A phenylalanine at the end of a β-strand marks the site on 3-hydroxybutyryl-CoA dehydratase where a 64-residue minibinder is modelled to dock. All structures and binding effects described here are computed, and none is measured.

Target sequence: MSAPVLADLEVGQEIGSREVVLDRARLVRYAGASGDFNPIHWNERFATEVGLPGVIAHGMLSMGVAAPLVEEWAGDPGAVVDYQTRFARPVPVPDPGTAALTVTGVVGALDPEAGTARIDLTVALDGVRVLAKTQAVVRLA

Starting binder sequence: MSRFVRVVVADDDGNILTAVLPESMFEGGLSVRVTSDFTDLVFTFRVRKVGDDFVVSNVDIRKL

Folding the sequences together gives this model.
């Protein structure tokens, strides 16, 4: 598949959309991989007592599962040069059950001099944005 | 086949961010910024490849 070409892009263009499904087992695997064992990510009673709606996903898990949309669209290893986000809302993950994040990417800005496109990501749970200011800057030929 | 890289940035006050991202994200160098409305912290760092090594630089942790 050919990589997108900067000159062919328009601000407002959608690059893609996907659903990422989280369950409690995935949170456990992420806790192990990250070393972040904060009880809000595995202990329902603790999470509820501190005012959360239940066990929530790590913010960095949500940021991490959103990245492939951009990376796969760019098609080039290492094309993403800047990645930022803001953790705005919790992502509750029920047990039993799942939480389904919708990730949508849109071209937000073009910089022909730098050879880059900024991709604005919307990451939402049940139509409510959980990450704000989620942006990846992609170097394109 | 994807490999993942764990990057940990922390300070003496116990503020810590752990990023687990695909290795491919770091191939050309990556600047990362994470703002948390839950802690009012901003984490900034850069990862770049130098030879076969991955180097973390530009680490900044500050309150909003």
């Amino acid at each position: 598949m050919s990589a997108p070409v900067l000159a062919d892009l328009e601000v407002g263009q959608e690059i893609g959309s996907r659903e990422v499904v989280l369950d409690r087992a995935r949170l456990v695997r992420y806790a192990g991989a990250s070393g972040d064992f904060n009880p809000i990510h595995w202990n329902e009673r603790f999470a509820t007592e501190v005012g959360l709606p239940g066990v929530i996903a790590h913010g960095m898990l949500s940021m991490g599962v959103a990245a492939p949309l951009v990376e796969e669209w760019a098609g080039d290893p290492g094309a993403v040069v800047d990645y930022q986000t803001r953790f705005a809302r919790p992502v509750p993950v029920p047990d039993p059950g799942t939480a389904a994040l919708t990730v949508t990417g849109v071209v937000g800005a073009l910089d022909p001099e730098a050879g880059t496109a900024r991709i604005d990501l919307t990451v939402a749970l049940d139509g409510v944005r959980v990450l704000a200011k989620t942006q990846a800057v992609v170097r394109l030929a | 086949m994807s490999r993942f890289v764990r990057v940990v940035v922390a300070d003496d006050d116990g503020n810590i961010l752990t990023a687990v991202l695909p290795e491919s994200m770091f191939e050309g160098g990556l600047s990362v910024r994470v703002t948390s409305d839950f802690t009012d912290l901003v984490f900034t760092f850069r990862v770049r490849k130098v030879g076969d090594d991955f180097v973390v630089s530009n680490v900044d942790i500050r309150k909003l």

The binder's third strand pairs with the target backbone from Val81 to that phenylalanine, Phe87. Its second strand lies against target Tyr30, Ser34 and Met60, and its helix meets target Glu71 and Pro77. Each variant is built from and compared with the template, the best design so far. Residues belong to the binder unless assigned to the target.

## Variant 1

P22K+T35V+S36D+F38M comes out ahead in the prediction and becomes the template. Val35 preserves the backbone hydrogen bonds to target Thr85 and Phe87, and Asp36 still rests against the latter. Met38 gives up the packing of Phe38, and Lys22 finds no stable partner, so the contacts do not explain the gain.

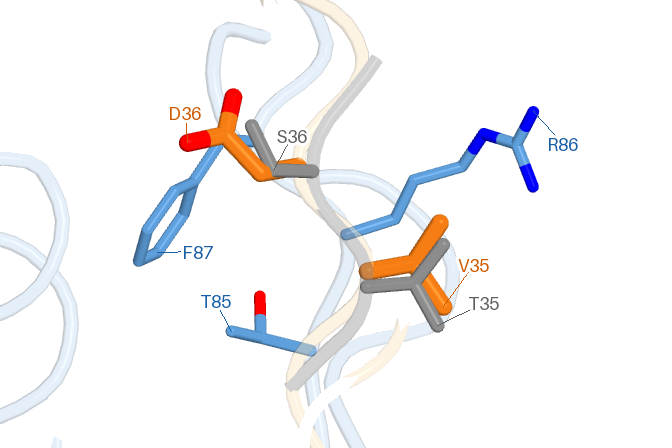
T35V and S36D beside target Thr85, Arg86 and Phe87, with old side chains gray, new ones orange and target residues blue. In every panel, a dashed line is a polar contact in that particular model; a bond that most other predictions lack is treated as absent in the text.

## Variant 2

R6G+V32L+D36L ranks far worse, and the binder cannot be placed reliably. In the template, Arg6 on the first strand hydrogen-bonds to the backbone of target Ser34. Glycine cannot supply that bond and may loosen the strand, although the two new leucines in the pairing strand could also contribute.

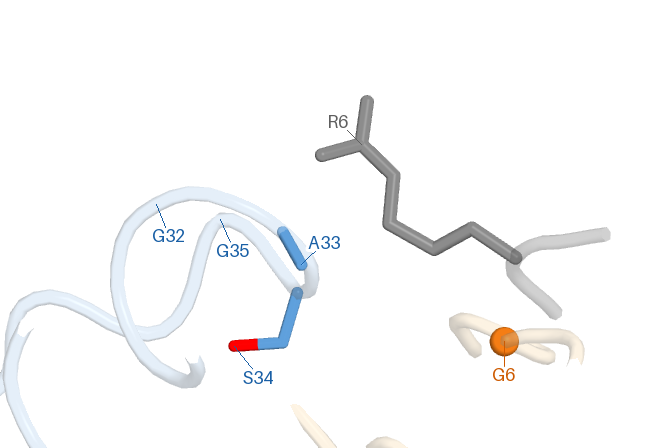
R6G near target Ala33, Ser34 and Gly35.

## Variant 3

With L17A+T18S+V35A, computed binding drops sharply and no dependable complex emerges. The replacements trim side chains that lie against target Met60, Ser34 and Arg86, respectively. Less buried surface and a weaker preference for strand geometry are both plausible causes.

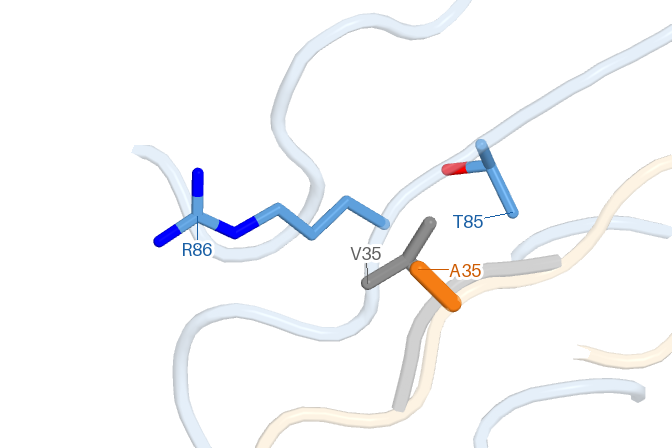
V35A next to target Thr85 and Arg86.

## Variant 4

S24A is predicted to improve binding and is carried forward. Like serine, Ala24 sits against target Pro77 and shares a backbone hydrogen bond with target Gly78. Elsewhere, Lys22 gains a salt bridge to target Glu71, and Val34 reaches target Met60. Alanine favors helices and suits a nonpolar proline ring, which may help seat this segment.

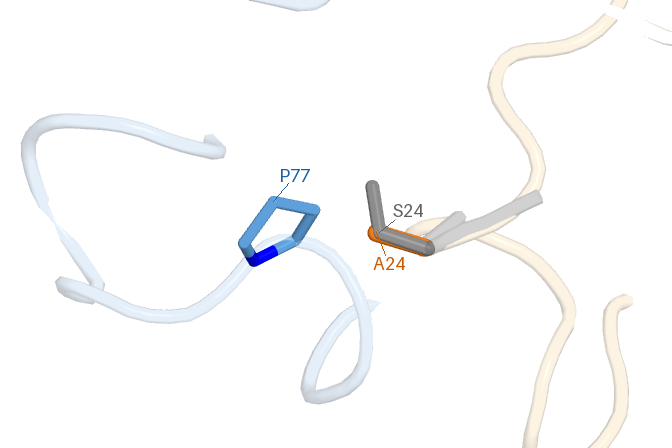
S24A beside target Pro77.

## Variant 5

T18Y+K22A+D37W is predicted to be strongly deleterious, leaving the docking uncertain. It removes the charges behind two salt bridges, from Lys22 to target Glu71 and from Asp37 to target Arg86. Tyrosine may also be too large for the place Thr18 occupies against target Ser34.

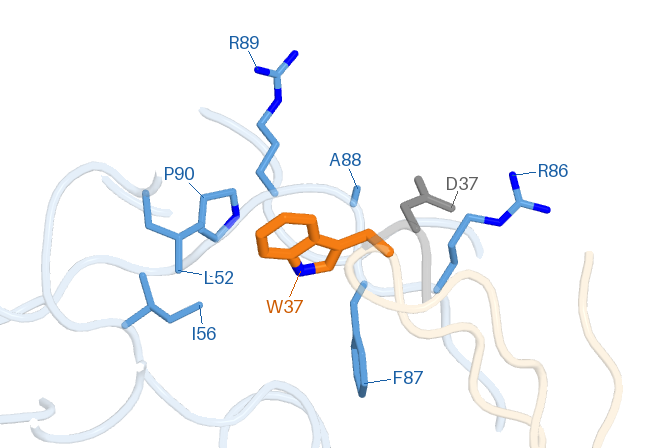
D37W among target Arg86, Phe87, Ala88 and their neighbors.

## Variant 6

K22N+M25V+L30D falls far behind in the prediction, with no trustworthy placement. In the template, Met25 covers target Ala67, Val80 and Tyr83, while Leu30 covers target Val80, Val81 and Asp82. Valine has less reach, aspartate would bring a negative charge to a nonpolar and acidic patch, and Asn22 cannot form a salt bridge. Any of these could contribute.

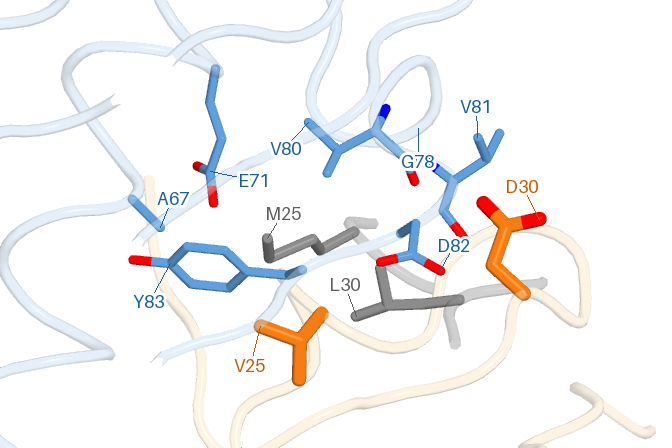
M25V and L30D overlaid on the template pose, near target Ala67, Val80, Val81 and Asp82.

## Variant 7

M25F+V34Y+D37V is predicted to impair binding severely. Phe25 contacts target Glu71 and Pro77 instead of the hydrophobic patch that methionine covers, and Tyr34 exchanges target Met63 for Gly59. Val37 retains the backbone bond to target Phe87 but loses the salt bridge, suggesting that backbone pairing needs support from suitable side chains.

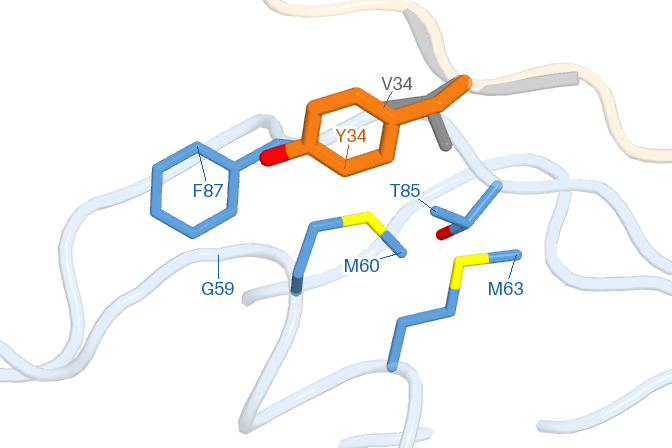
V34Y with target Gly59, Met60, Met63, Thr85 and Phe87.

## Variant 8

M25W+D36W+D37W+R46I ranks far worse and yields no credible complex. Adjacent tryptophans may crowd target Phe87, which both aspartates contact in the template, and target Arg86 loses its charged partner. Trp25 may also fit poorly at the helix, whereas the replaced Arg46 only grazes target Val81.

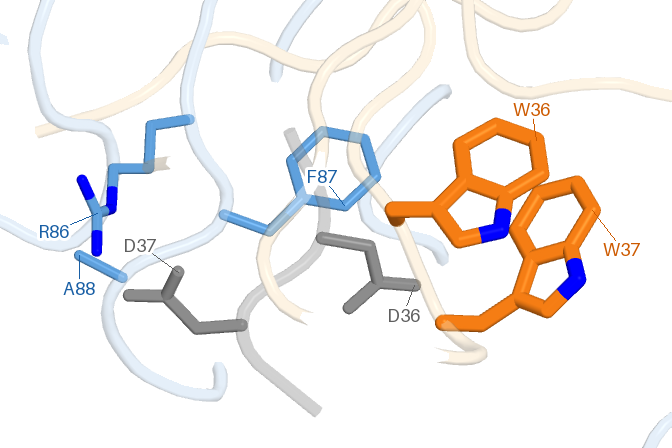
D36W and D37W overlaid on the template pose, beside target Arg86, Phe87 and Ala88.

## Variant 9

Computed binding goes up with E27R+V32I+T44E, which becomes the template. Glu27 has no lasting contact, but Arg27 forms a salt bridge from the helix to target Asp76. Ile32, like valine, only brushes target Met63 and Tyr83, and Glu44 stays off the interface. Lys22 and Met25 gain some packing while Val34 and Met38 lose some. The new charge pair is a plausible explanation, though it is not tested alone.

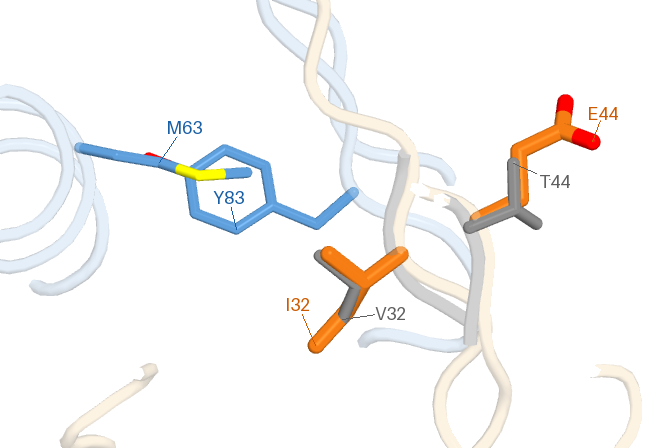
V32I and T44E, shown with target Met63 and Tyr83.

## Variant 10

A19M+L21R+G28N comes out far behind in the prediction. Arg21 loses the light contact that leucine makes with target Gly64, Met19 only skims target Tyr30, and Asn28 has no stable partner. The binder shifts, separating Lys22 from target Glu71 and Met25 from target Pro77, which may account for the decline.

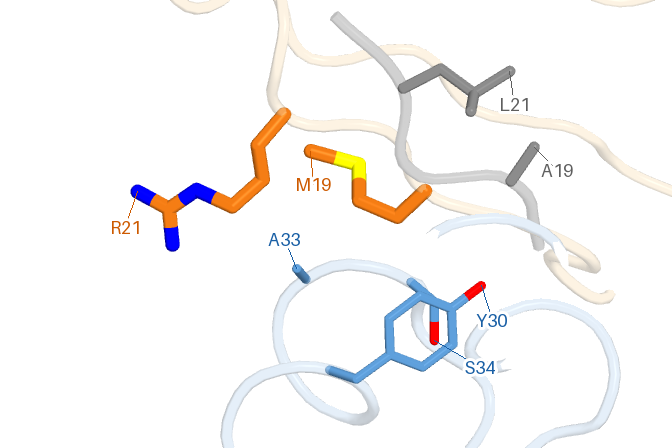
L21R and A19M near target Tyr30, Ala33 and Ser34, with the template overlaid on the variant's pose.

## Variant 11

For V20M+A24I+D36Q, computed binding falls steeply and the binder's position is unresolved. In the template, Val20 fits against target Tyr30 and Ser34, and Ala24 against target Pro77. Larger side chains may overfill these spots, but their effect cannot be separated from that of glutamine beside target Phe87.

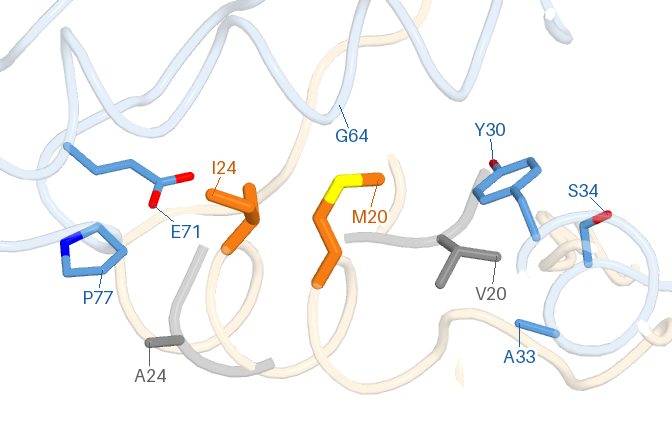
V20M and A24I overlaid on the template pose, near target Tyr30, Ser34 and Pro77.

## Variant 12

R48K is predicted to be neutral and is not retained. Neither side chain at this fourth-strand position engages the target steadily, and the positive charge is conserved.

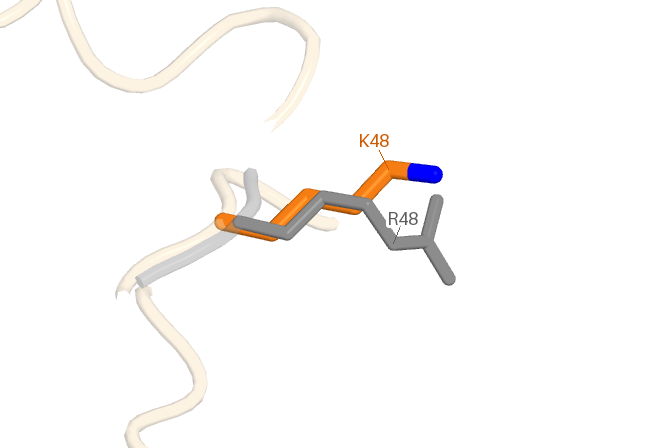
R48K, with no target residue near enough to draw.

## Variant 13

A19P+L21W+F54V ranks much worse. Pro19 gains packing against target Met60, but Leu17 loses it, and Thr18 parts from target Ser34. Neither Trp21 nor Val54 holds a target contact. Proline lacks a backbone hydrogen-bond donor and may distort the second strand, while the other replacements may disturb the binder's own packing.

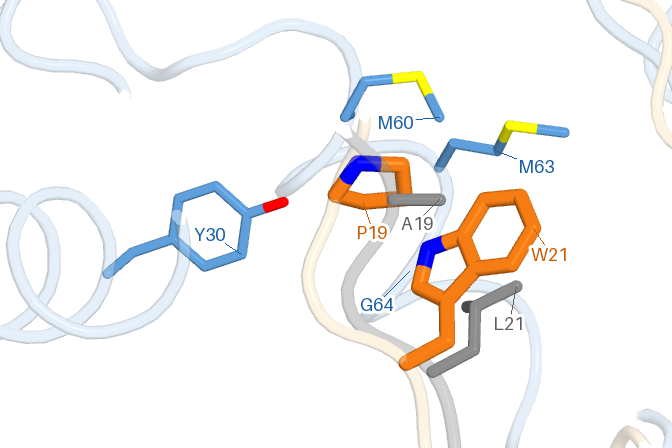
L21W and A19P with target Tyr30, Met60, Met63 and Gly64.

## Variant 14

A19M+K22P+R46T is predicted to be deleterious. Met19 meets target Met60 more fully than alanine does, but Pro22 forfeits the salt bridge and packing with target Glu71. That loss may outweigh the gain, while Thr46 gives up only a marginal contact with target Val81.

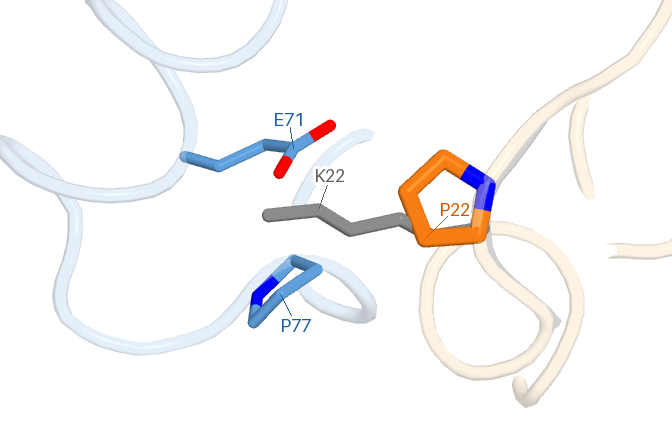
K22P near target Glu71 and Pro77.

## Variant 15

L21R alone sends computed binding far down, with no reliable docking. Although Leu21 only grazes target Gly64, a long charged side chain may be hard to accommodate near that helix or within the binder's fold. This replacement could be enough to explain variant 10.

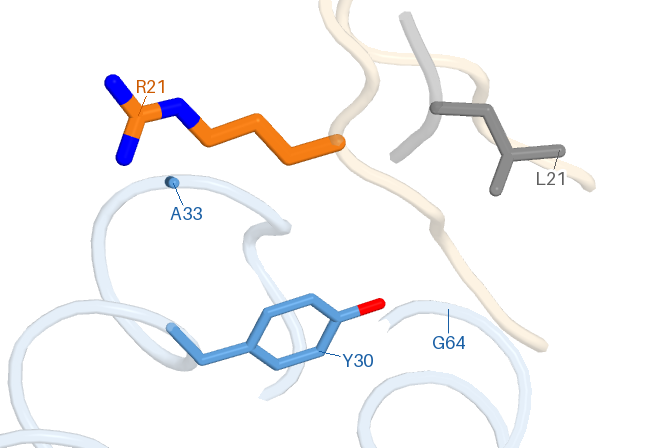
L21R beside target Tyr30, Ala33 and Gly64.

## Variant 16

A24E+L30F+V34F is predicted to impair binding greatly. Glu24 loses the backbone bond to target Gly78, and Met25 leaves target Ala67. Phe30 adds target Tyr83 to its contacts, Phe34 trades target Met63 for Met60, and Arg33 gains a salt bridge to target Asp82. These additions apparently cannot offset a less well seated helix or the extra bulk.

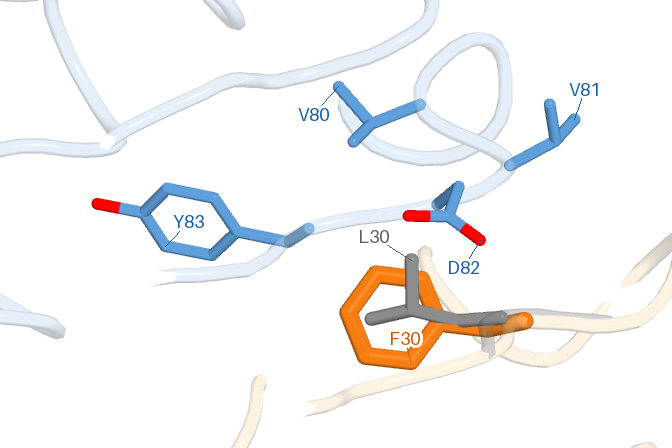
L30F against target Val80, Val81, Asp82 and Tyr83.

## Variant 17

R27K leaves computed binding about the same, so the template keeps arginine. Lys27 preserves the salt bridge to target Asp76 and adds contact with target Gly78, suggesting that either positive side chain serves here.

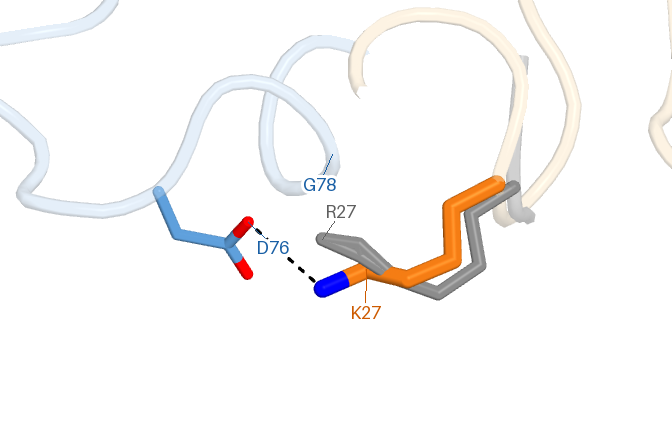
R27K with target Asp76 and Gly78.

## The final design

Variant 9 is the best design overall, carrying P22K+S24A+E27R+V32I+T35V+S36D+F38M+T44E. It ranks far better than the starting binder, and its interface is predicted with confidence.

Final sequence: MSRFVRVVVADDDGNILTAVLKEAMFRGGLSIRVVDDMTDLVFEFRVRKVGDDFVVSNVDIRKL

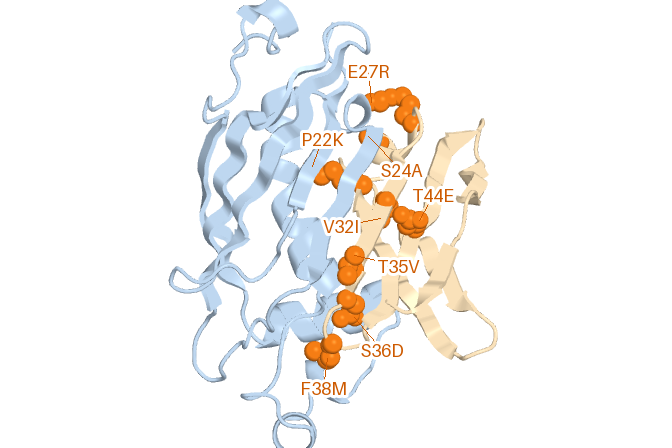
The final complex, with the target pale blue, the binder pale orange and side chains that differ from the start as orange spheres.

The predictions favor a binder that pairs with the target strand from Val81 to Phe87 through the backbones of positions 31, 33, 35 and 37. Moderately sized nonpolar side chains flank this pairing: Leu30 at target Val80 and Val81, Val34 at target Met63 and Phe87, and Met25 at target Ala67. On the second strand, Leu17, Thr18 and Val20 cover target Met60, Ser34 and Tyr30. The preferred charges are positive at 22 and 27, facing target Glu71 and Asp76, and negative at 37, facing target Arg86.

Single replacements favor alanine over serine at 24 and leucine over arginine at 21. With less certainty, because these replacements come in groups, the predictions disfavor aromatic bulk at 25, 34 and 37, proline in the second strand, trimmed packing residues and lost salt bridges.